Researcher: How does an antibody grip a site where acidic, polar loops lie beside strands bearing aromatic side chains? The target is a YopX protein domain-containing protein from Bacteroidota, possibly just one domain, and the binder is an Fv.

Target sequence: MKYFKRHWDENRGDQYEIWGKSVWFFETGNNGEVLRQIEVYENGKILKYDNQNLEDEFGGLSDQNLDLSEFENYSIDKDEFENKWK

Starting design: VH: EVQLQESGPGLVKPSQSLSLTCTVTGYSIEDERTWNWLRQLPGNKLEWMGYIFGFVGTNYNPSLKRRISITRDTSKNQFFLQLNSVTTEDTATYYCARVDEKTPPGLGYWGQGTSVTVSS VL: DIQMTQTTSSLSASLGDRVTISCRASQDVSNYLNWYQQKPDGTVKLLIYYASNLYSGVPSRFSGSGSGTDYSLTISNLDQDDIATYFCQQYGSLPYTFGGGTKLEIK

Predicted structure:
């Protein structure tokens, strides 16, 4: 399992624009399949997705693998991910 | 200036997948918030299909019932629509569109549209 | 889903006229409503956002009004370039939904 944390430096661009910018957390397989996903917004909103909670009115779990070469400098350990997931 | 161009097959057989490409020029798709697919069905019926945002965030119209996938390739500055298990009811003109950064979620930039017929 | 209704599907008017196109939502959309113009060649442009704000580059003879469930697009001093189909679109909740369109013709 691989774990990542990365800033998205833009607002959403939908009706939730006022949520602000976000930090994204990913748990992936070795080939980049997204297994769990956390989105943390500046207004305090937190969205969490996995195979039991695939989607809601705000989005869903990625159905596209992460390009791991784009995320190699954003690795975090499992404990940091789990602390945000809980 | 931002320009969007749809491309893909104009004819798809029932039960197959429809695959379309939106090629973006004038801006990086990493710098924009939502990249949308829409379609116009017979009878002027415009339908929002979904968007991609952030790194890999997506939001889809529930009417498409997990048949839809929207992806992107940032190295080519393109994003894609895949619609699985098509029927003749998926015959439409398909548009890609970008939200305007000052008027979200208003779609300020549209492709010219591409006609897709689903037929045997 | 919020249903958007444009009861007038076709409208005929003369150059220089003032026309109003109506749009009704099945529930309150709190001014989260856009208007789009689709030209006969299929080209689509945003006209009005947030019910009444004019999008950049749109002539001031276009205006939007309304609140709650009832919204209108007004086009003053009609010219030939206004031959198009006009759609309202709500974004108060997902999925985004469009009205059935109102086709404007110049006689």
């Amino acid at each position: 399992m691989k774990y990542f944390k990365r800033h998205w430096d833009e607002n959403r661009g939908d009706q939730y624009e006022i949520w602000g910018k976000s930090v994204w957390f990913f748990e992936t397989g070795n080939n980049g399949e997204v297994l769990r996903q956390i989105e943390v917004y500046e207004n305090g909103k937190i969205l969490k997705y996995d195979n039991q909670n695939l989607e809601d009115e705000f989005g869903g779990l990625s159905d596209q693998n992460l390009d791991l070469s784009e995320f190699e400098n954003y690795s975090i350990d499992k404990d940091e991910f789990e602390n945000k997931w809980k | 200036e931002v320009q969007l161009q749809e491309s893909g097959p104009g004819l798809v057989k029932p039960s197959q997948s429809l695959s379309l490409t939106c090629t973006v020029t004038g801006y990086s798709i990493e710098d924009e918030r939502t990249w949308n697919w829409l379609r116009q069905l017979p009878g002027n019926k415009l339908e929002w299909m979904g968007y991609i945002f952030g790194f890999v965030g997506t939001n889809y119209n529930p009417s498409l019932k997990r048949r839809i996938s929207i992806t992107r390739d940032t190295s080519k500055n393109q994003f894609f629509l895949q619609l699985n298990s098509v029927t003749t009811e998926d015959t439409a003109t398909y548009y890609c569109a970008r939200v305007d950064e000052k008027t979200p979620p208003g779609l300020g930039y549209w492709g010219q549209g591409t006609s897709v017929t689903v037929s045997s | 889903d919020i249903q958007m209704t444009q009861t007038t599907s076709s409208l005929s008017a003369s150059l220089g006229d003032r026309v109003t196109i109506s749009c009704r939502a099945s529930q309150d959309v709190s001014n989260y409503l856009n208007w789009y113009q689709q030209k006969p060649d299929g080209t689509v442009k945003l006209l009005i956002y947030y019910a009444s704000n004019l999008y950049s580059g749109v002539p001031s003879r276009f205006s939007g009004s309304g609140s709650g469930t009832d919204y209108s697009l007004t086009i003053s001093n009609l010219d030939q370039d206004d031959i198009a189909t006009y759609f309202c679109q709500q974004y108060g909740s997902l999925p985004y939904t469009f009205g059935g369109g109102t086709k404007l013709e110049i006689k």

Modeller: It must cover nonpolar surface while finding partners for the polar groups it buries. All structures and binding effects here are computed predictions, not measurements. Numbering is sequential along each chain; binder residues are marked VH or VL, and unmarked residues are the target's.

Researcher: The first step is VH F53T, replacing a ring that rests against R12 and W24. Is the variant a tighter or looser binder than the start, our baseline?

Modeller: Far looser, by prediction, so the baseline stands. No reliable bound arrangement emerges. Threonine is probably too small to replace the ring against arginine and tryptophan.

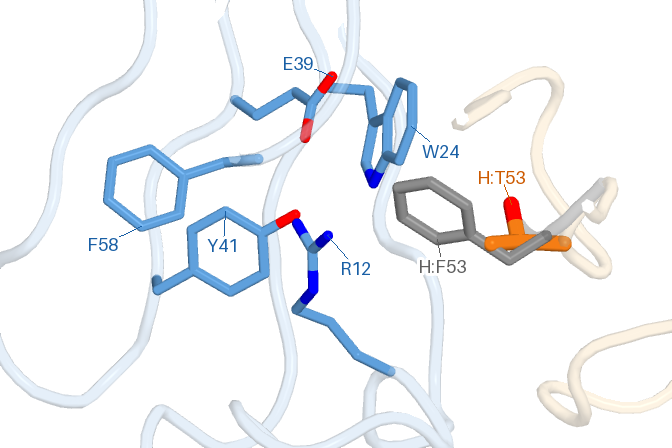
VH F53T overlaid on the baseline pose near R12 and W24, with the old side chain gray, the new one orange and target residues blue. In every panel, a dashed line is a polar contact in that particular model; only those that persist from model to model count as bonds in the text.

Researcher: VH G54 only grazes W8 and W24. What does VH G54I do to complex formation?

Modeller: It is predicted to disfavour it. Isoleucine packs against both tryptophans, and the VH V56 backbone gains a hydrogen bond to S62, but VH F55 loses H7. The bulk may disturb this CDR-H2 loop.

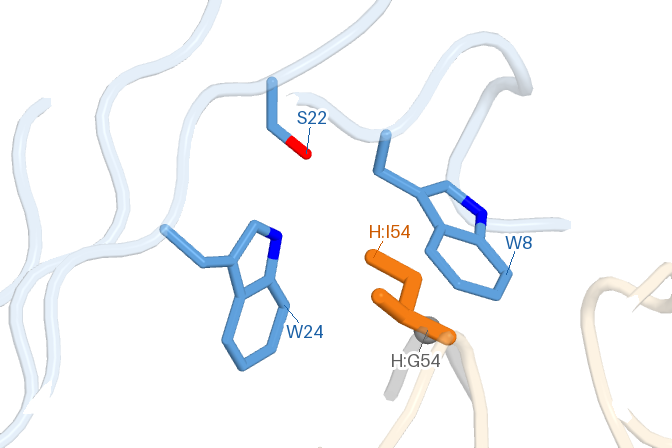
VH G54I beside W8, S22 and W24.

Researcher: VH N59 hydrogen-bonds to the E57 backbone. Does VH N59Q help or hurt?

Modeller: Neither, in the model, so asparagine stays. Glutamine bonds to the E57 and F58 backbones and lies against F58 and G59. Ordering a longer side chain may offset those gains.

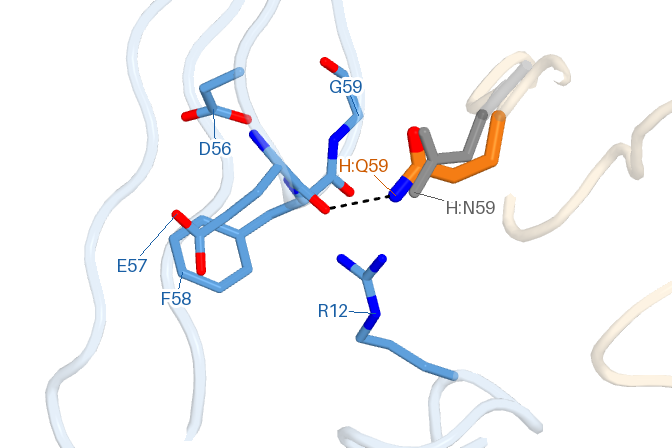
VH N59Q near E57, F58 and G59.

Researcher: VH F53I again replaces the ring against R12 and W24. Tighter or looser?

Modeller: Predicted looser. Isoleucine keeps R12 and reaches W8 but loses W24. The VH V56 backbone bonds to S62, while VH T74 loses its bond to E70. Hydrophobicity alone seems a poor substitute for a flat aromatic face.

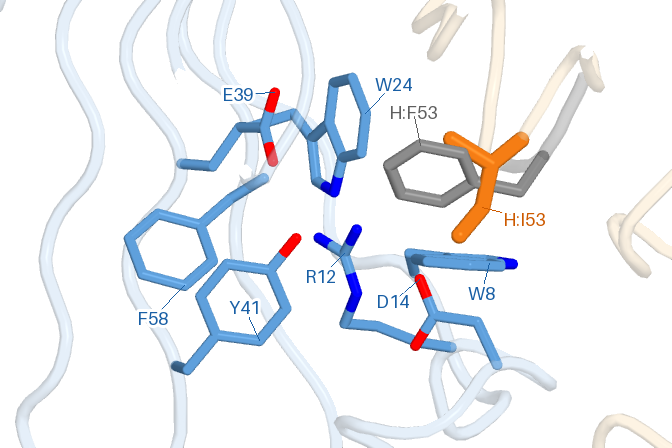
VH F53I among W8, R12 and W24.

Researcher: VH T34, in CDR-H1, sits against G13. How does VH T34Y affect complex formation?

Modeller: The complex is predicted to be strongly disfavoured, with no dependable pose. Tyrosine probably cannot fit so near the target's backbone.

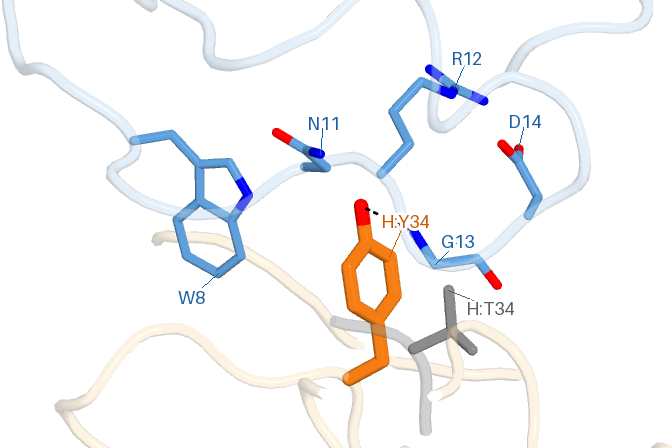
VH T34Y beside R12, G13 and D14.

Researcher: VH D31E/F53M changes an aspartate that brushes E10 and the ring contacting R12 and W24. Does that help or hurt?

Modeller: It hurts predicted binding badly, leaving no trustworthy placement. Losing the ring is a plausible cause, given the other VH F53 variants, but this step cannot separate the changes.

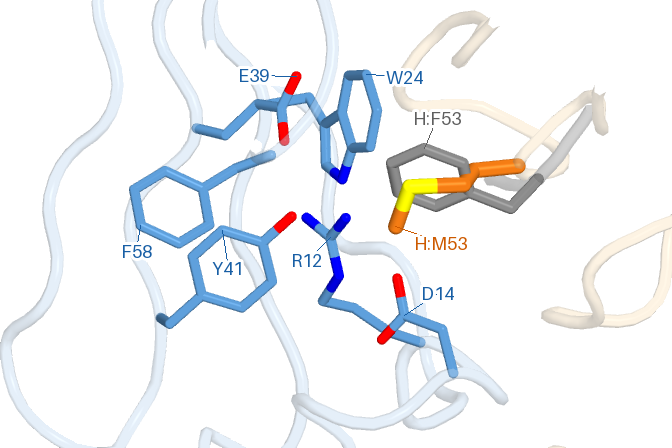
VH F53M overlaid on the baseline pose near R12 and W24.

Researcher: VH P104, in CDR-H3, lies against G13 and E17. Is VH P104E tighter or looser?

Modeller: Looser, as computed. Glutamate finds no lasting contact. It gives up proline's packing and rigidity, and E17 may repel its charge.

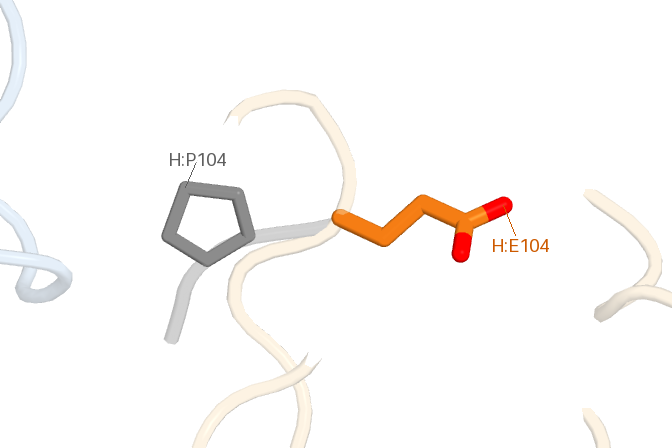
VH P104E, with the earlier binder overlaid on the new pose.

Researcher: VH F55 nestles among R6, H7, W8, W24, F26 and F71. What does VH F55I do to complex formation?

Modeller: It is predicted to leave it about the same, so phenylalanine stays. Isoleucine keeps those partners except H7. VH F53 gains W8, while VH T74 loses its E70 bond and VH V99 leaves G13. This pocket apparently accepts aliphatic bulk too.

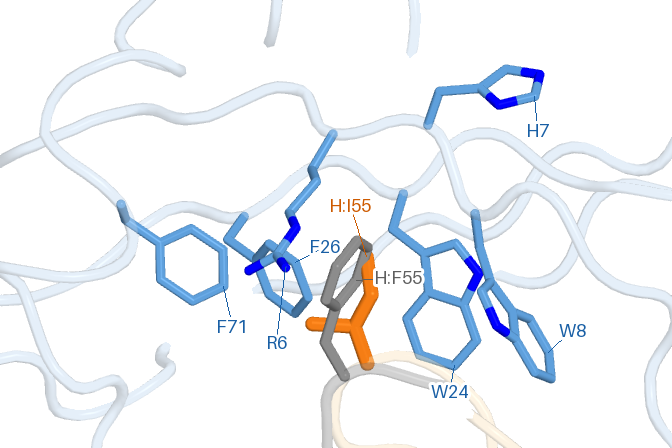
VH F55I among R6, H7, W8, W24, F26 and F71.

Researcher: VH G54Y replaces the glycine skimming W8 and W24. Help or hurt?

Modeller: It is expected to hurt. Tyrosine and VH F53 both meet W8, and VH N59 gains a bond to the F58 backbone, but VH F55 loses H7 and W8. As with isoleucine, new packing seems to come at the neighbour's expense.

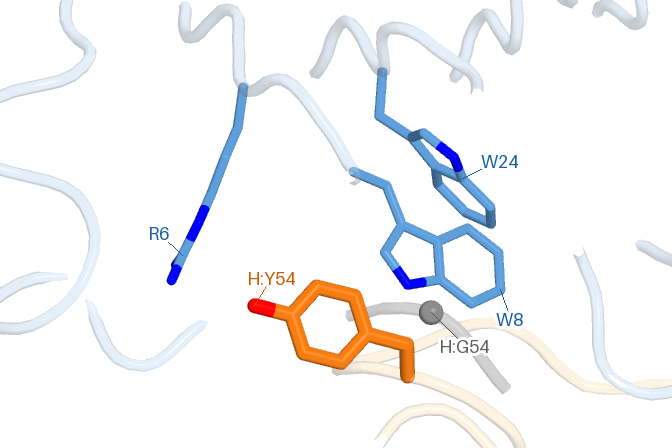
VH G54Y near R6, W8 and W24.

Researcher: VH Y51 touches D14 and hydrogen-bonds to it. Is VH Y51W tighter or looser?

Modeller: Much looser in the prediction, so the start remains the baseline. No convincing pose appears. Tryptophan lacks the hydroxyl that suits aspartate, and its larger ring may crowd the loop.

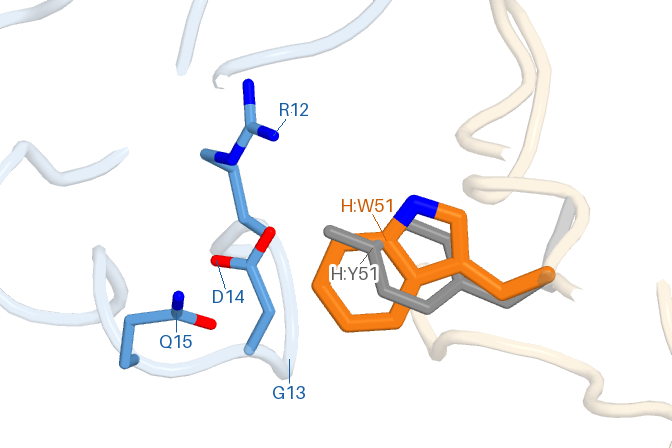
VH Y51W overlaid on the baseline pose beside G13, D14 and Q15.

Researcher: VH T34N replaces the threonine against G13. What happens to complex formation?

Modeller: It is predicted to be favoured, and this becomes the baseline. Asparagine keeps the packing and hydrogen-bonds to the R12 and G13 backbones. A compact amide seems to satisfy those peptide groups where tyrosine finds no room.

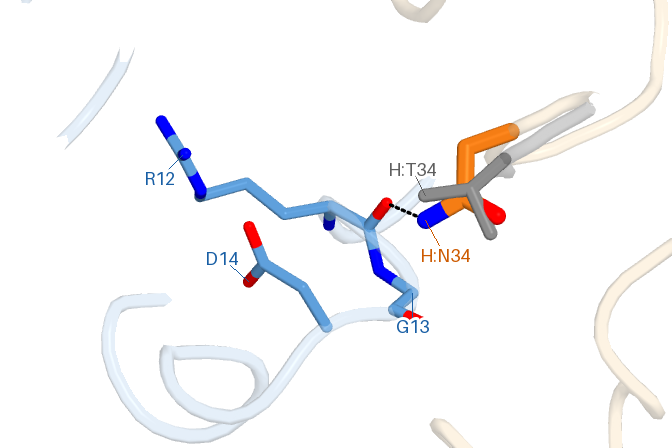
VH T34N beside R12, G13 and D14.

Researcher: On that baseline, does VH G54P help or hurt? The glycine has only glancing contact with W8 and W24.

Modeller: It is predicted to hurt severely, with no reliable pose, and is dropped. Proline restricts the backbone. Since isoleucine and tyrosine also fare worse, the loop may need glycine's small size or conformational freedom.

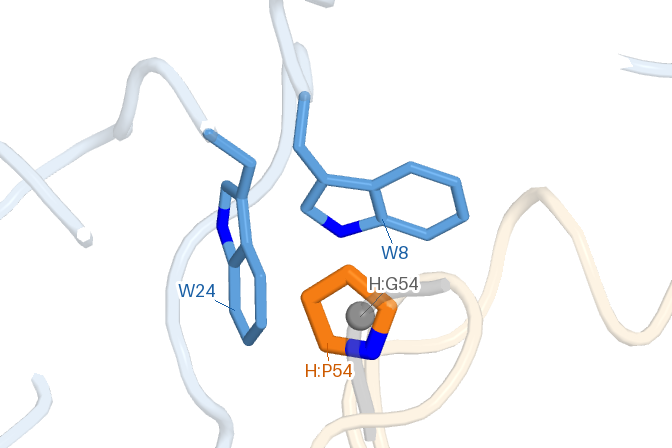
VH G54P near W8 and W24.

Researcher: Next is VH N34H/Y60F. The asparagine bonds to the R12 and G13 backbones; the tyrosine touches and hydrogen-bonds to D63. How does complex formation respond?

Modeller: It is predicted to be strongly disfavoured, so neither change stays. Histidine keeps the R12 bond and G13 packing but loses the G13 bond. Phenylalanine makes no stable contact, and VH R33 leaves N11. Lost hydrogen bonds may explain it, though neither change is isolated.

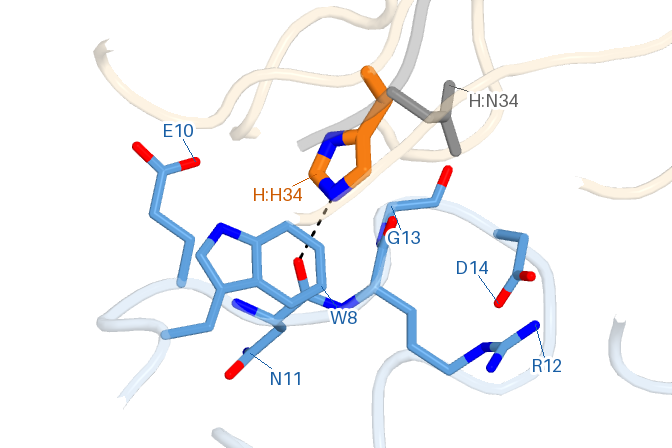
VH N34H near N11, R12 and G13.

Researcher: VL L94, in CDR-L3, just brushes Q15 and E57. Is VL L94F tighter or looser than the baseline?

Modeller: Predicted tighter, and it is carried forward. Phenylalanine only grazes Q15, Y16 and E57, so the contacts do not clearly explain the gain.

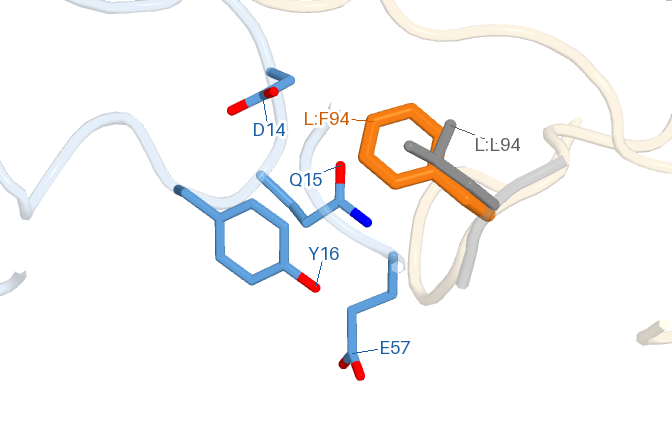
VL L94F near D14, Q15, Y16 and E57.

Researcher: VH E32 scarcely reaches W8, and VL Y91 lightly touches Q15. Does VH E32G/VL Y91S help or hurt?

Modeller: It helps predicted binding, and both changes join the baseline. Glycine skims W8 and E10, and serine skims Q15. Elsewhere, VH N59 gains a bond to the F58 backbone and VL Y32 settles against Q15. Removing negative charge near an acidic site, or freeing space, might contribute; neither change can be credited alone.

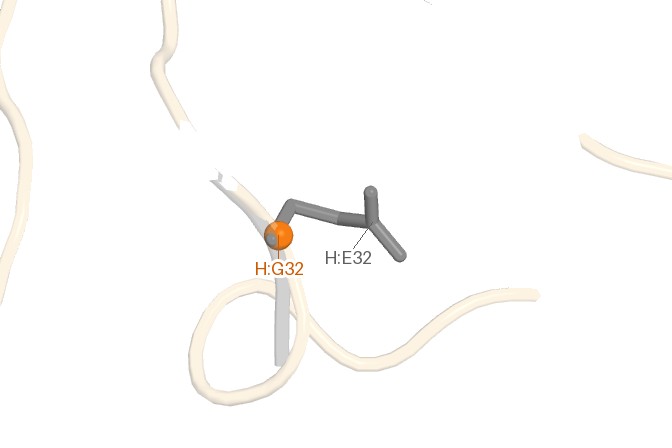
The VH E32G change in close-up.

Researcher: Which design is best overall?

Modeller: The one carrying VH E32G/T34N and VL Y91S/L94F, predicted to bind far better than the start. In its confidently modelled interface, VL F94 lies against D14, Q15 and Y16.

Final design: VH: EVQLQESGPGLVKPSQSLSLTCTVTGYSIEDGRNWNWLRQLPGNKLEWMGYIFGFVGTNYNPSLKRRISITRDTSKNQFFLQLNSVTTEDTATYYCARVDEKTPPGLGYWGQGTSVTVSS VL: DIQMTQTTSSLSASLGDRVTISCRASQDVSNYLNWYQQKPDGTVKLLIYYASNLYSGVPSRFSGSGSGTDYSLTISNLDQDDIATYFCQQSGSFPYTFGGGTKLEIK

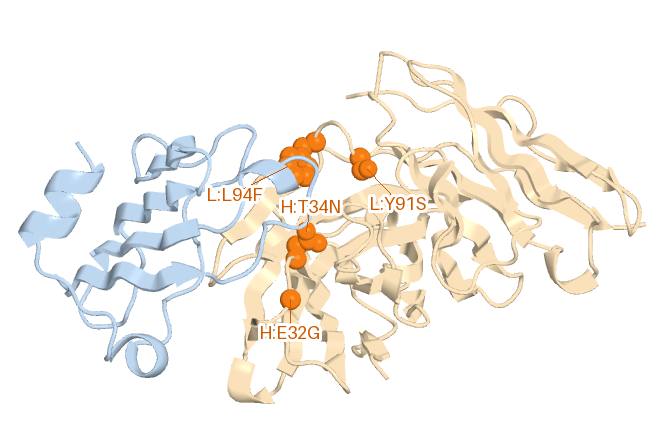
The final complex, with the target pale blue, the binder pale orange and side chains differing from the start as orange spheres.

Researcher: What does this target want from a binder?

Modeller: The predictions favour an aromatic ring at VH 53 against R12 and W24, glycine at VH 54, and a hydrophobe, phenylalanine or isoleucine, at VH 55 in the aromatic pocket. Along R12 to E17, they favour a compact amide at VH 34, tyrosine at VH 51, proline at VH 104 and phenylalanine at VL 94. Small residues at VH 32 and VL 91 are favoured as a pair. The final model also retains salt bridges from VH R33 to E10 and E17, and a hydrogen bond from VH Y60 to D63, though their individual worth is untested.

The predictions argue against large rings at VH 34, tryptophan at VH 51, losing the VH 53 ring, replacing VH G54, and glutamate at VH 104. Extra contacts alone do not ensure better predicted binding, especially when a neighbour loses its own.